Mutating a minibinder against a DUF1795 domain-containing protein

The target was a DUF1795 domain-containing protein from Roseivirga.

Target sequence: MFLKMILPAILGVLLMPSQLSSNNESENLLYSIGDELEYLAQNGKFGITMPGEYTVSKVVGESTNTIKVTSTIGEETYLFSWTLHTELLGDHKGLADVSLESFNEQVQGDILNQDIYKYKSNEGKKATISLMEGQAICFYRVILMEQYQFQMVVVTGDTELDEAGKKFLDSFKYSE

Starting binder sequence: SEFEERRRAAQRVRDALRRLKRELEEAGDPGYEELIREVRKLIIAYEVIGAPFDLVEDLLKAMS

In silico complex, binder last:
């Protein structure tokens, strides 16, 4: 089971008092209100809207660079990553399957369902994955375009994707 | 450590495929063209496999 992370980000520029007095009340109002922050990369070529304050980290590989954008709000973790590969990626649908299988194997997950993720004229994969024998649920999306591999993740202790998670996953954008 | 071991294993396979592709190209035999294309596809697949490793590392930290 995911440990419930109760450390909400500071909301707004007013630096509202931290309100972790009772972890377990639903803090949807604090977490779902208006602190969305747009993340854009590559001169605005693509991005996603994060549900709150986020951190950006970079992983330098031998032939690839991966940027990870992470936000944890309440008991949910939101992650967007993009990887720039050294060559144009052909077979986008087949490679999206490969990415999903790799992700699921590495998290030792149980894929509950999967489907095509459509974005404009491009197709990737989306899946609902049970983690830690059902203690957490992961909503995973992957899509490949040009030399980029995009991954989007919401991890929650709940059984369903809430409105904030759906909005995050649906906010990915890519300019041709 | 087991996570890192799997990551390194995938990297070793990718690197072996790159060496194989280079050797096939250096042979200069037109009979190898289709094999070179298939090996290139495998190299790309192993590159794509690697990106989830980076993502999972952050998820494991978030879960701890």
């Amino acid at each position: 089971m995911f440990l419930k992370m109760i450390l909400p980000a500071i909301l707004g520029v007013l630096l509202m008092p931290s309100q972790l007095s009772s972890n377990n009340e639903s803090e949807n109002l604090l977490y779902s209100i208006g602190d969305e922050l747009e993340y854009l990369a590559q001169n605005g070529k693509f991005g996603i809207t994060m549900p709150g304050e986020y951190t950006v980290s970079k992983v330098v590989g031998e032939s690839t660079n991966t940027i990870k954008v992470t936000s944890t709000i309440g008991e949910e973790t939101y992650l967007f990553s993009w990887t720039l590969h050294t060559e144009l990626l052909g077979d986008h649908k087949g490679l999206a399957d490969v990415s999903l299988e790799s992700f699921n194997e590495q998290v030792q997950g149980d894929i509950l369902n999967q489907d095509i993720y459509k974005y404009k004229s491009n197709e990737g994969k989306k899946a609902t994955i049970s983690l830690m024998e059902g203690q957490a649920i992961c909503f995973y999306r992957v899509i490949l375009m040009e030399q980029y591999q995009f991954q989007m993740v919401v991890v929650t202790g709940d059984t369903e994707l809430d409105e904030a998670g759906k909005k995050f996953l649906d906010s990915f954008k890519y300019s041709e | 450590s087991e996570f890192e071991e799997r990551r390194r294993a995938a990297q070793r396979v990718r690197d072996a495929l790159r060496r194989l592709k280079r050797e096939l190209e250096e042979a200069g035999d037109p009979g190898y063209e289709e094999l070179i294309r298939e090996v290139r596809k495998l190299i790309i697949a192993y590159e794509v496999i690697g990106a989830p490793f980076d993502l999972v590392e952050d998820l494991l930290k978030a879960m701890s």

All structures and binding outcomes here are computed predictions, not experimental measurements.

Trial 1. Judged against the starting design, the A45I variant's predicted hold on the target was far firmer. In the binder's second helix, Ala45 had only grazed the target's Leu95 and Val98, and isoleucine did much the same. A larger hydrophobic side chain may suit those nonpolar neighbours, but the contacts did not explain so large a gain, especially as the binder's Glu47 lost its hydrogen bond to target Ser63. The variant became the working design.

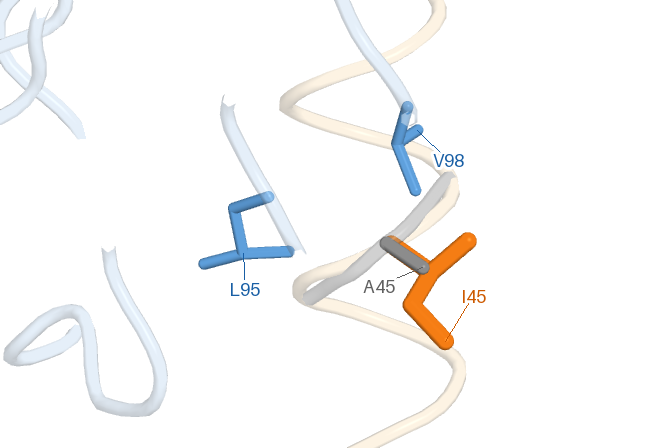
A45I beside target Leu95 and Val98, with the old side chain in gray, the new one in orange and target residues in blue. These views use one predicted model apiece and draw its polar contacts as dashes; the discussion ignores those that don't recur across predictions.

Trial 2. The bottom line on K21R was much poorer predicted binding. Lys21, in the binder's first helix, had hardly reached the target's Glu87, whereas arginine formed a salt bridge with it. However, the binder's Glu47 now also sat near Glu87, and repulsion between them may have offset the bridge, even though a similar pairing of binder Asp15 with target Glu62 disappeared. Lysine stayed.

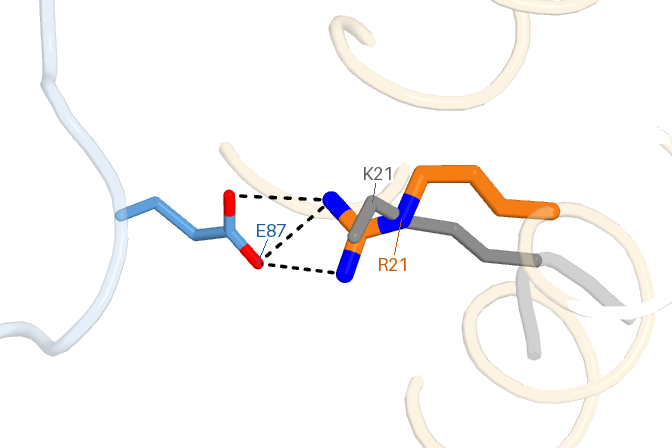
K21R beside target Glu87.

Trial 3. With V48Y in the binder, predicted binding went down sharply. Val48, in the second helix, had nestled against the target's Leu95, Val98, Ser99 and Gln149, with a backbone hydrogen bond to Gln149. The tyrosine variant could not be placed reliably on the target. Its ring was probably too bulky for that pocket, and the mutation was dropped.

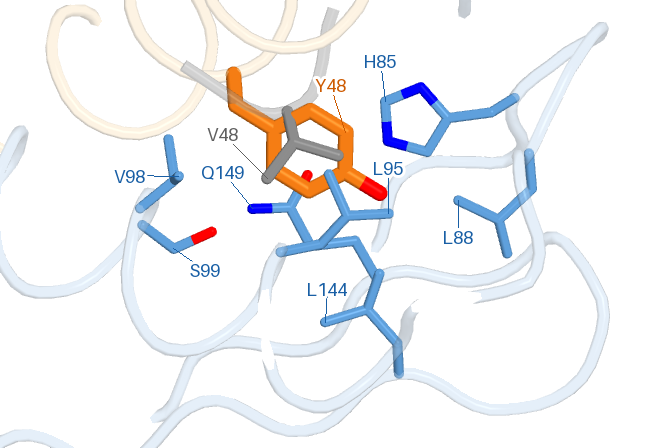
V48Y among target residues including His85, Leu95, Val98, Ser99 and Gln149.

Trial 4. The prediction for K21R/V48I placed it far below the working design. The binder's Arg21 again formed a salt bridge with target Glu87. Its Ile48 kept valine's contacts and added the target's His85, while its Leu55 lost touch with target Val153. Since K21R had fared badly alone, it was the likelier cause, though V48I was not tested separately. The pair was set aside.

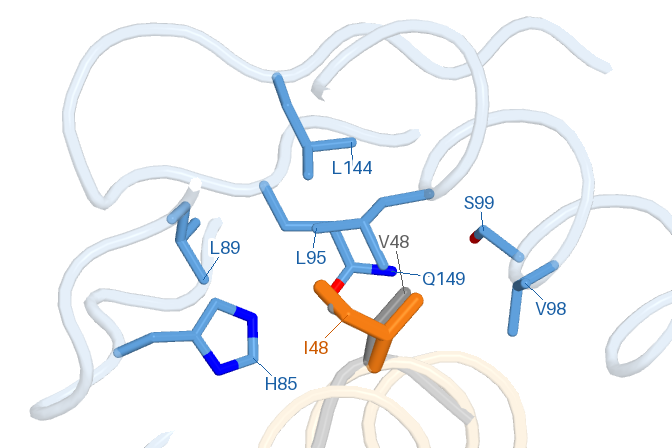
V48I among target residues including His85, Leu89, Leu95, Leu144 and Gln149.

Trial 5. The modelled interaction of the E47D/V48I variant gained strength over the working design. On the second helix, Glu47 had only skimmed the target, while the shorter aspartate hydrogen-bonded to target Ser63 and rested against Thr64. The binder's Ile48 added the target's His85, Leu89 and Leu144 to valine's contacts. Elsewhere, binder Ala51 gained packing with target Thr83, and binder Asp54 lost packing with target Thr66. A fuller pocket and a better-placed polar group could both have helped, so neither mutation earned sole credit. Both were carried forward alongside A45I.

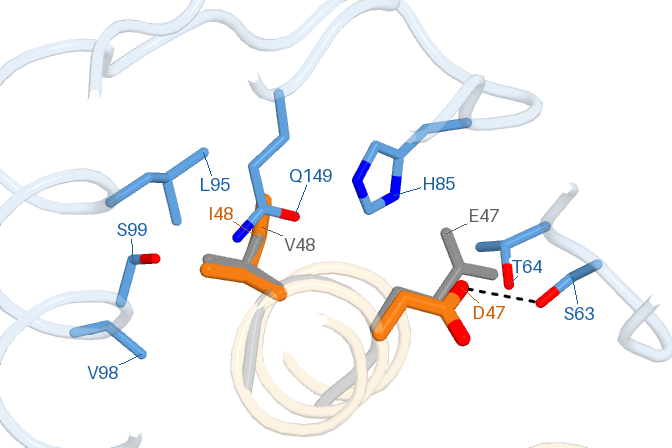
E47D/V48I with target residues including Ser63, Thr64, His85, Leu95 and Gln149.

Trial 6. Consider I48D, which was predicted to worsen binding greatly. The binder's Ile48 had filled a pocket lined in part by the target's Leu89, Leu95, Val98 and Leu144. With aspartate there, no dependable bound arrangement emerged. Burying a charge among nonpolar side chains means stripping away its water with little in return, a likely cause of the loss. Isoleucine was retained.

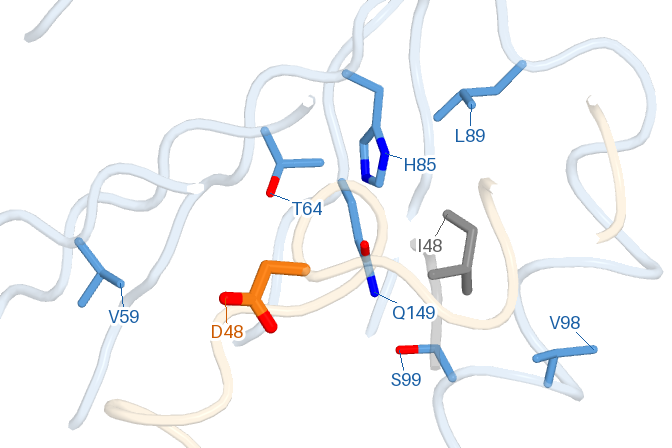
I48D laid onto the earlier design's pose, near target His85, Leu89, Val98, Ser99 and Gln149.

Trial 7. Compared with the working design, the R6V variant had a far looser predicted grip. Arg6, in the binder's first helix, had hydrogen-bonded to the target's Gln106, and without it the binder's position on the target became uncertain. Valine has neither arginine's reach nor its hydrogen-bonding groups, and it is less at home in a helix, so lost contact or a less stable helix could have been responsible. Arginine stayed.

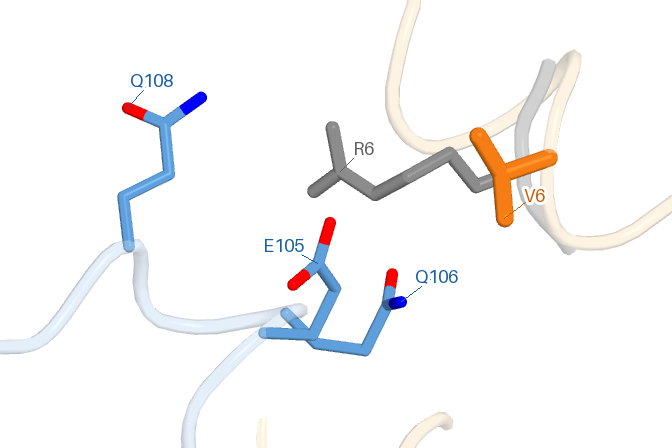
R6V near target Glu105, Gln106 and Gln108.

Trial 8. The verdict on I48Y was much weaker computed binding. Where the binder's Ile48 had fitted among target residues such as His85, Leu95 and Gln149, tyrosine again gave no trustworthy model of the complex. Seeing this in a second background strengthened the inference that the pocket had room for a branched aliphatic side chain but not for a large ring with a polar tip. The working design was unchanged.

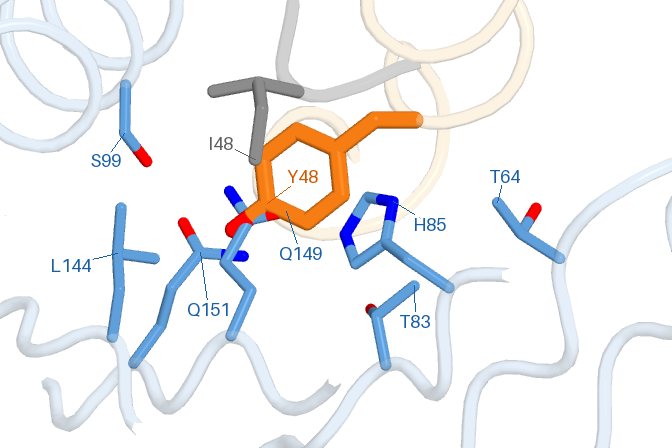
I48Y laid onto the earlier design's pose, near target Thr83, His85, Leu144, Gln149 and Gln151.

Trial 9. When D15H was made, expected binding fell steeply. Asp15, in the binder's first helix, had sat close to the target's Glu62, another negative charge. Histidine removed that pairing and lay against the glutamate. On paper this looked helpful, so the contacts did not account for the result. The mutation was not kept.

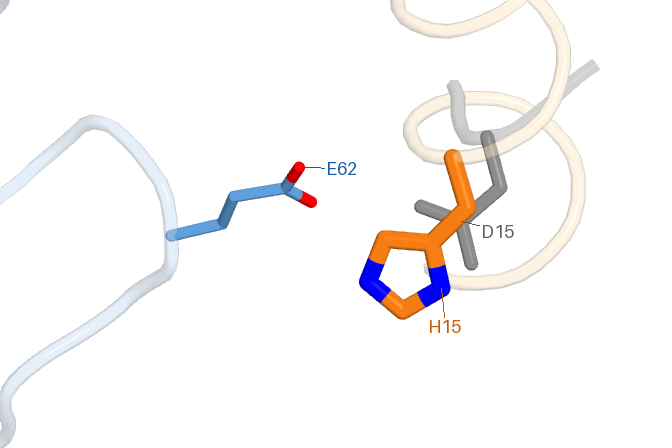
D15H beside target Glu62.

Trial 10. Modelling put I49L far below the working design. Ile49, in the second helix, had leaned on the target's Val98 and Ser102. Leucine preserved the backbone hydrogen bond to Ser102 but lost that packing, and the binder's Ala51 also came away from target Thr83. The two side chains are isomers, which suggested that branching close to the backbone mattered for meeting this target helix. Isoleucine remained.

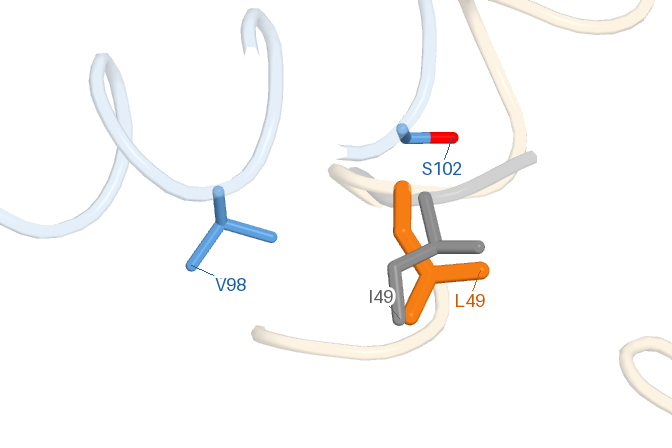
I49L beside target Val98 and Ser102.

Trial 11. The P52V variant's predicted interaction was stronger than the working design's. In the second helix, valine kept proline's packing with the target's Ser99, Ser102 and Phe103, though not with Gln151. New hydrogen bonds joined binder Arg14 to target Ser63 and binder Arg40 to the backbone of target Leu88, and binder Ala51 gained a backbone hydrogen bond to Gln151. The binder's Asp15 no longer sat near target Glu62, while its Phe3 and Arg40 lost packing with target Gln106 and Glu87, respectively. Removing proline's backbone constraint may have let the binder settle more favorably. P52V joined the working design.

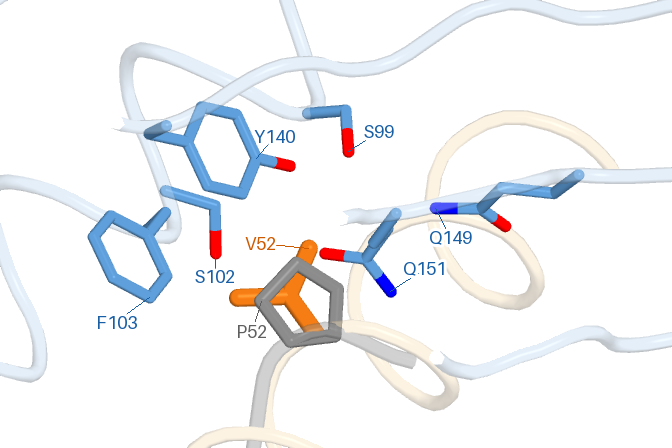
P52V among target residues including Ser99, Ser102, Phe103 and Gln151.

Trial 12. Take D54S/D58P, which worsened modelled binding considerably. In the second helix, Asp54 had hydrogen-bonded to the target's Thr64 and Thr66, with a backbone hydrogen bond to Lys68. The binder's Asp58 had formed a salt bridge with that lysine and a hydrogen bond to target Ser57. The replacements offered only packing, and binder Arg6 lost its hydrogen bond to target Gln106. Lost polar contacts and a helix-disrupting proline were both plausible causes, and the trial could not separate them. Both aspartates stayed.

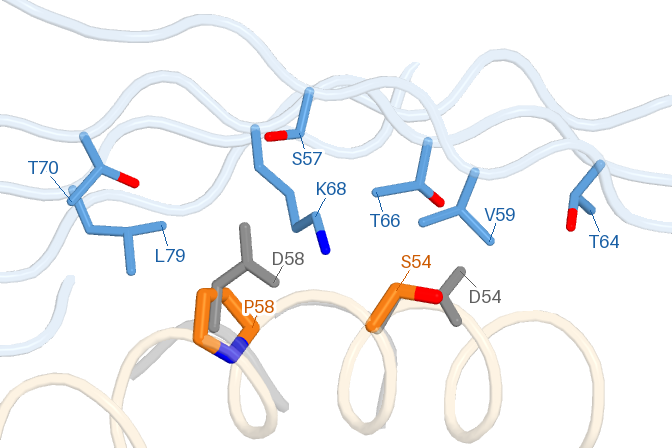
D54S/D58P with target residues including Ser57, Thr64, Thr66, Lys68 and Leu79.

Trial 13. Set against the working design, the A51L variant's computed hold was looser. Leucine, in the second helix, kept alanine's contact with target Thr83 and reached Thr64, but the backbone hydrogen bond to target Gln151 vanished. The binder's Ile48 also lost the target's His85 and Leu95, and its Arg14 lost the bond to target Ser63. The extra bulk seemed to displace useful neighbours, a cost that a new salt bridge from binder Arg18 to target Glu62 apparently did not repay. Alanine was kept.

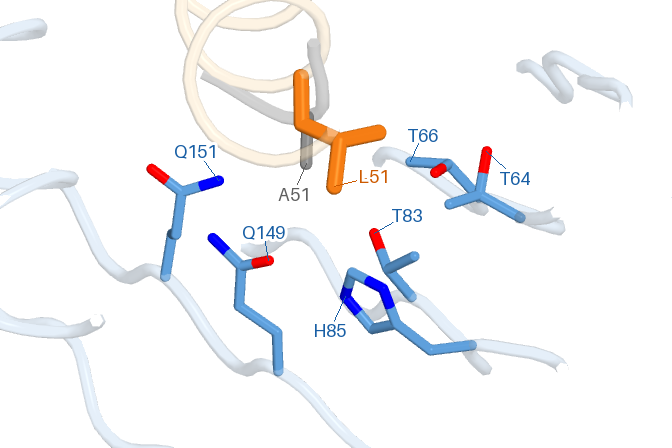
A51L among target residues including Thr64, Thr83, His85 and Gln151.

Trial 14. The upshot of D58E was essentially unaffected predicted binding. Glutamate preserved the hydrogen bond to target Ser57 and the salt bridge with Lys68, and added packing with target Leu79. Other contacts shifted, including the loss of hydrogen bonds from the binder's Arg14 and Arg40. The acidic group appeared to matter more here than side-chain length. The working design kept aspartate.

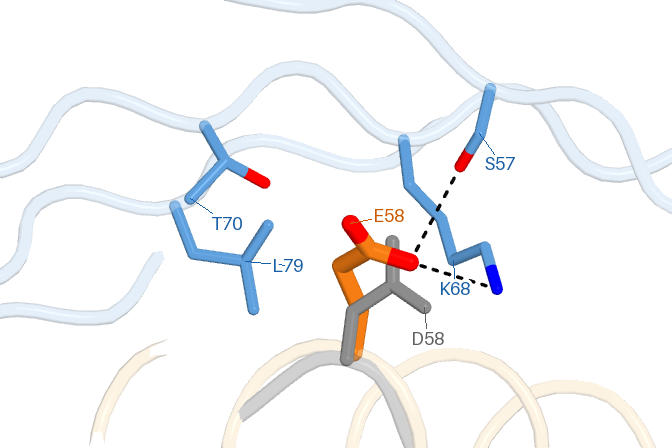
D58E with target Ser57, Lys68, Thr70 and Leu79.

Trial 15. Making L55N sent predicted binding a long way down. Leu55, in the second helix, had sat against the target's Leu79, Phe103 and Gln151. Asparagine hydrogen-bonded to target Ser81 and Gln151 but gave up the hydrophobic partners. Nearby, binder Glu57 lost its salt bridge with target Lys68, and binder Leu59 parted from Leu79. The new hydrogen bonds were probably a poor trade for covering a nonpolar patch, and leucine stayed.

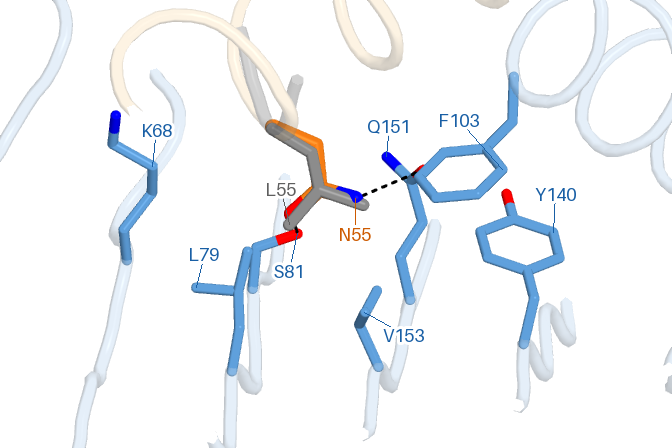
L55N among target residues including Leu79, Ser81, Phe103 and Gln151.

Trial 16. The prediction for E33A placed it about level with the working design. Neither glutamate nor alanine at this second-helix position made lasting contact with the target, which fitted the lack of effect. The mutation was not carried forward.

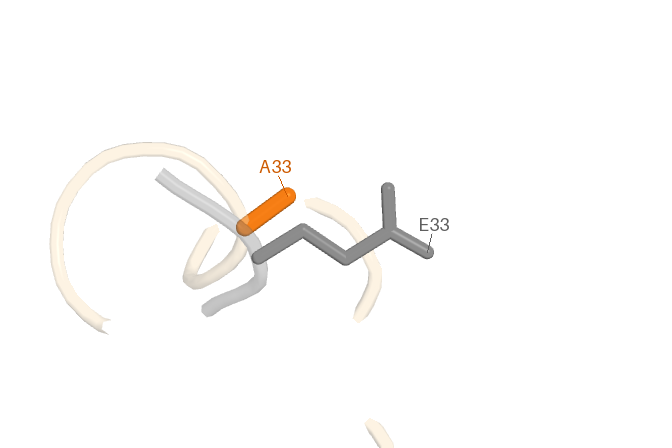
E33A, with no target residue close enough to be drawn.

Trial 17. The modelled interaction of the F53V variant lost strength against the working design. Phe53, in the second helix, had rested on the target's Gln106, which the smaller valine scarcely reached. The binder's Ile49, Glu57 and Leu59 also lost their respective contacts with target Val98, Lys68 and Leu79. The ring may have helped seat this whole stretch of helix, and it was retained.

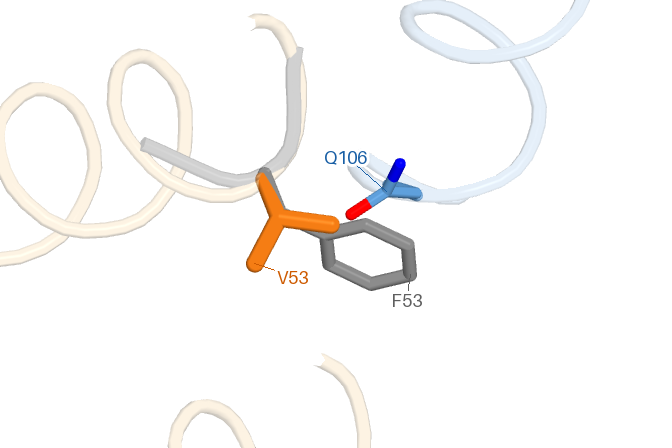
F53V beside target Gln106.

The best design overall carried A45I/E47D/V48I/P52V. It was predicted to bind far better than the starting design, with a confidently modelled interface.

Final binder sequence: SEFEERRRAAQRVRDALRRLKRELEEAGDPGYEELIREVRKLIIIYDIIGAVFDLVEDLLKAMS

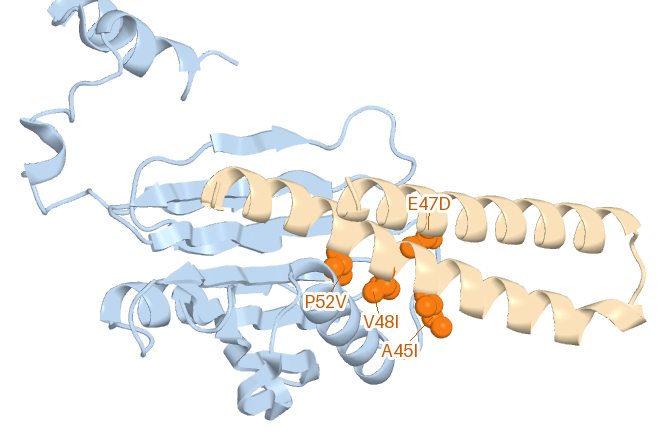
The whole final complex, with the target in pale blue, the binder in pale orange and the side chains that differ from the start as orange spheres.

Against this target, the predictions favor a second helix with closely fitted hydrophobic side chains. Binder position 48 suits a branched aliphatic residue such as isoleucine, facing the target's His85, Leu95 and Val98. Around it, they favor isoleucine at 45 and 49, a small alanine at 51, valine over proline at 52, phenylalanine at 53, and leucine at 55 to cover target Leu79 and Phe103. The binder's Ile44, Val56, Leu59 and Met63 extended this surface but were never varied.

At the polar edges, the predictions favor keeping the binder's Arg6 for target Gln106, and an acid of either length at binder position 58 for target Ser57 and Lys68. Binder aspartates at 47 and 54 supplied hydrogen bonds to the target's Ser63, Thr64 and Thr66, though those positions were changed only alongside others.

The predictions argue against tyrosine or aspartate at binder position 48, leucine at 49 or 51, valine at 53, asparagine at 55, and the D54S/D58P pair. They also disfavor K21R and D15H, each of which offered an attractive local contact yet left the binder with much weaker expected binding.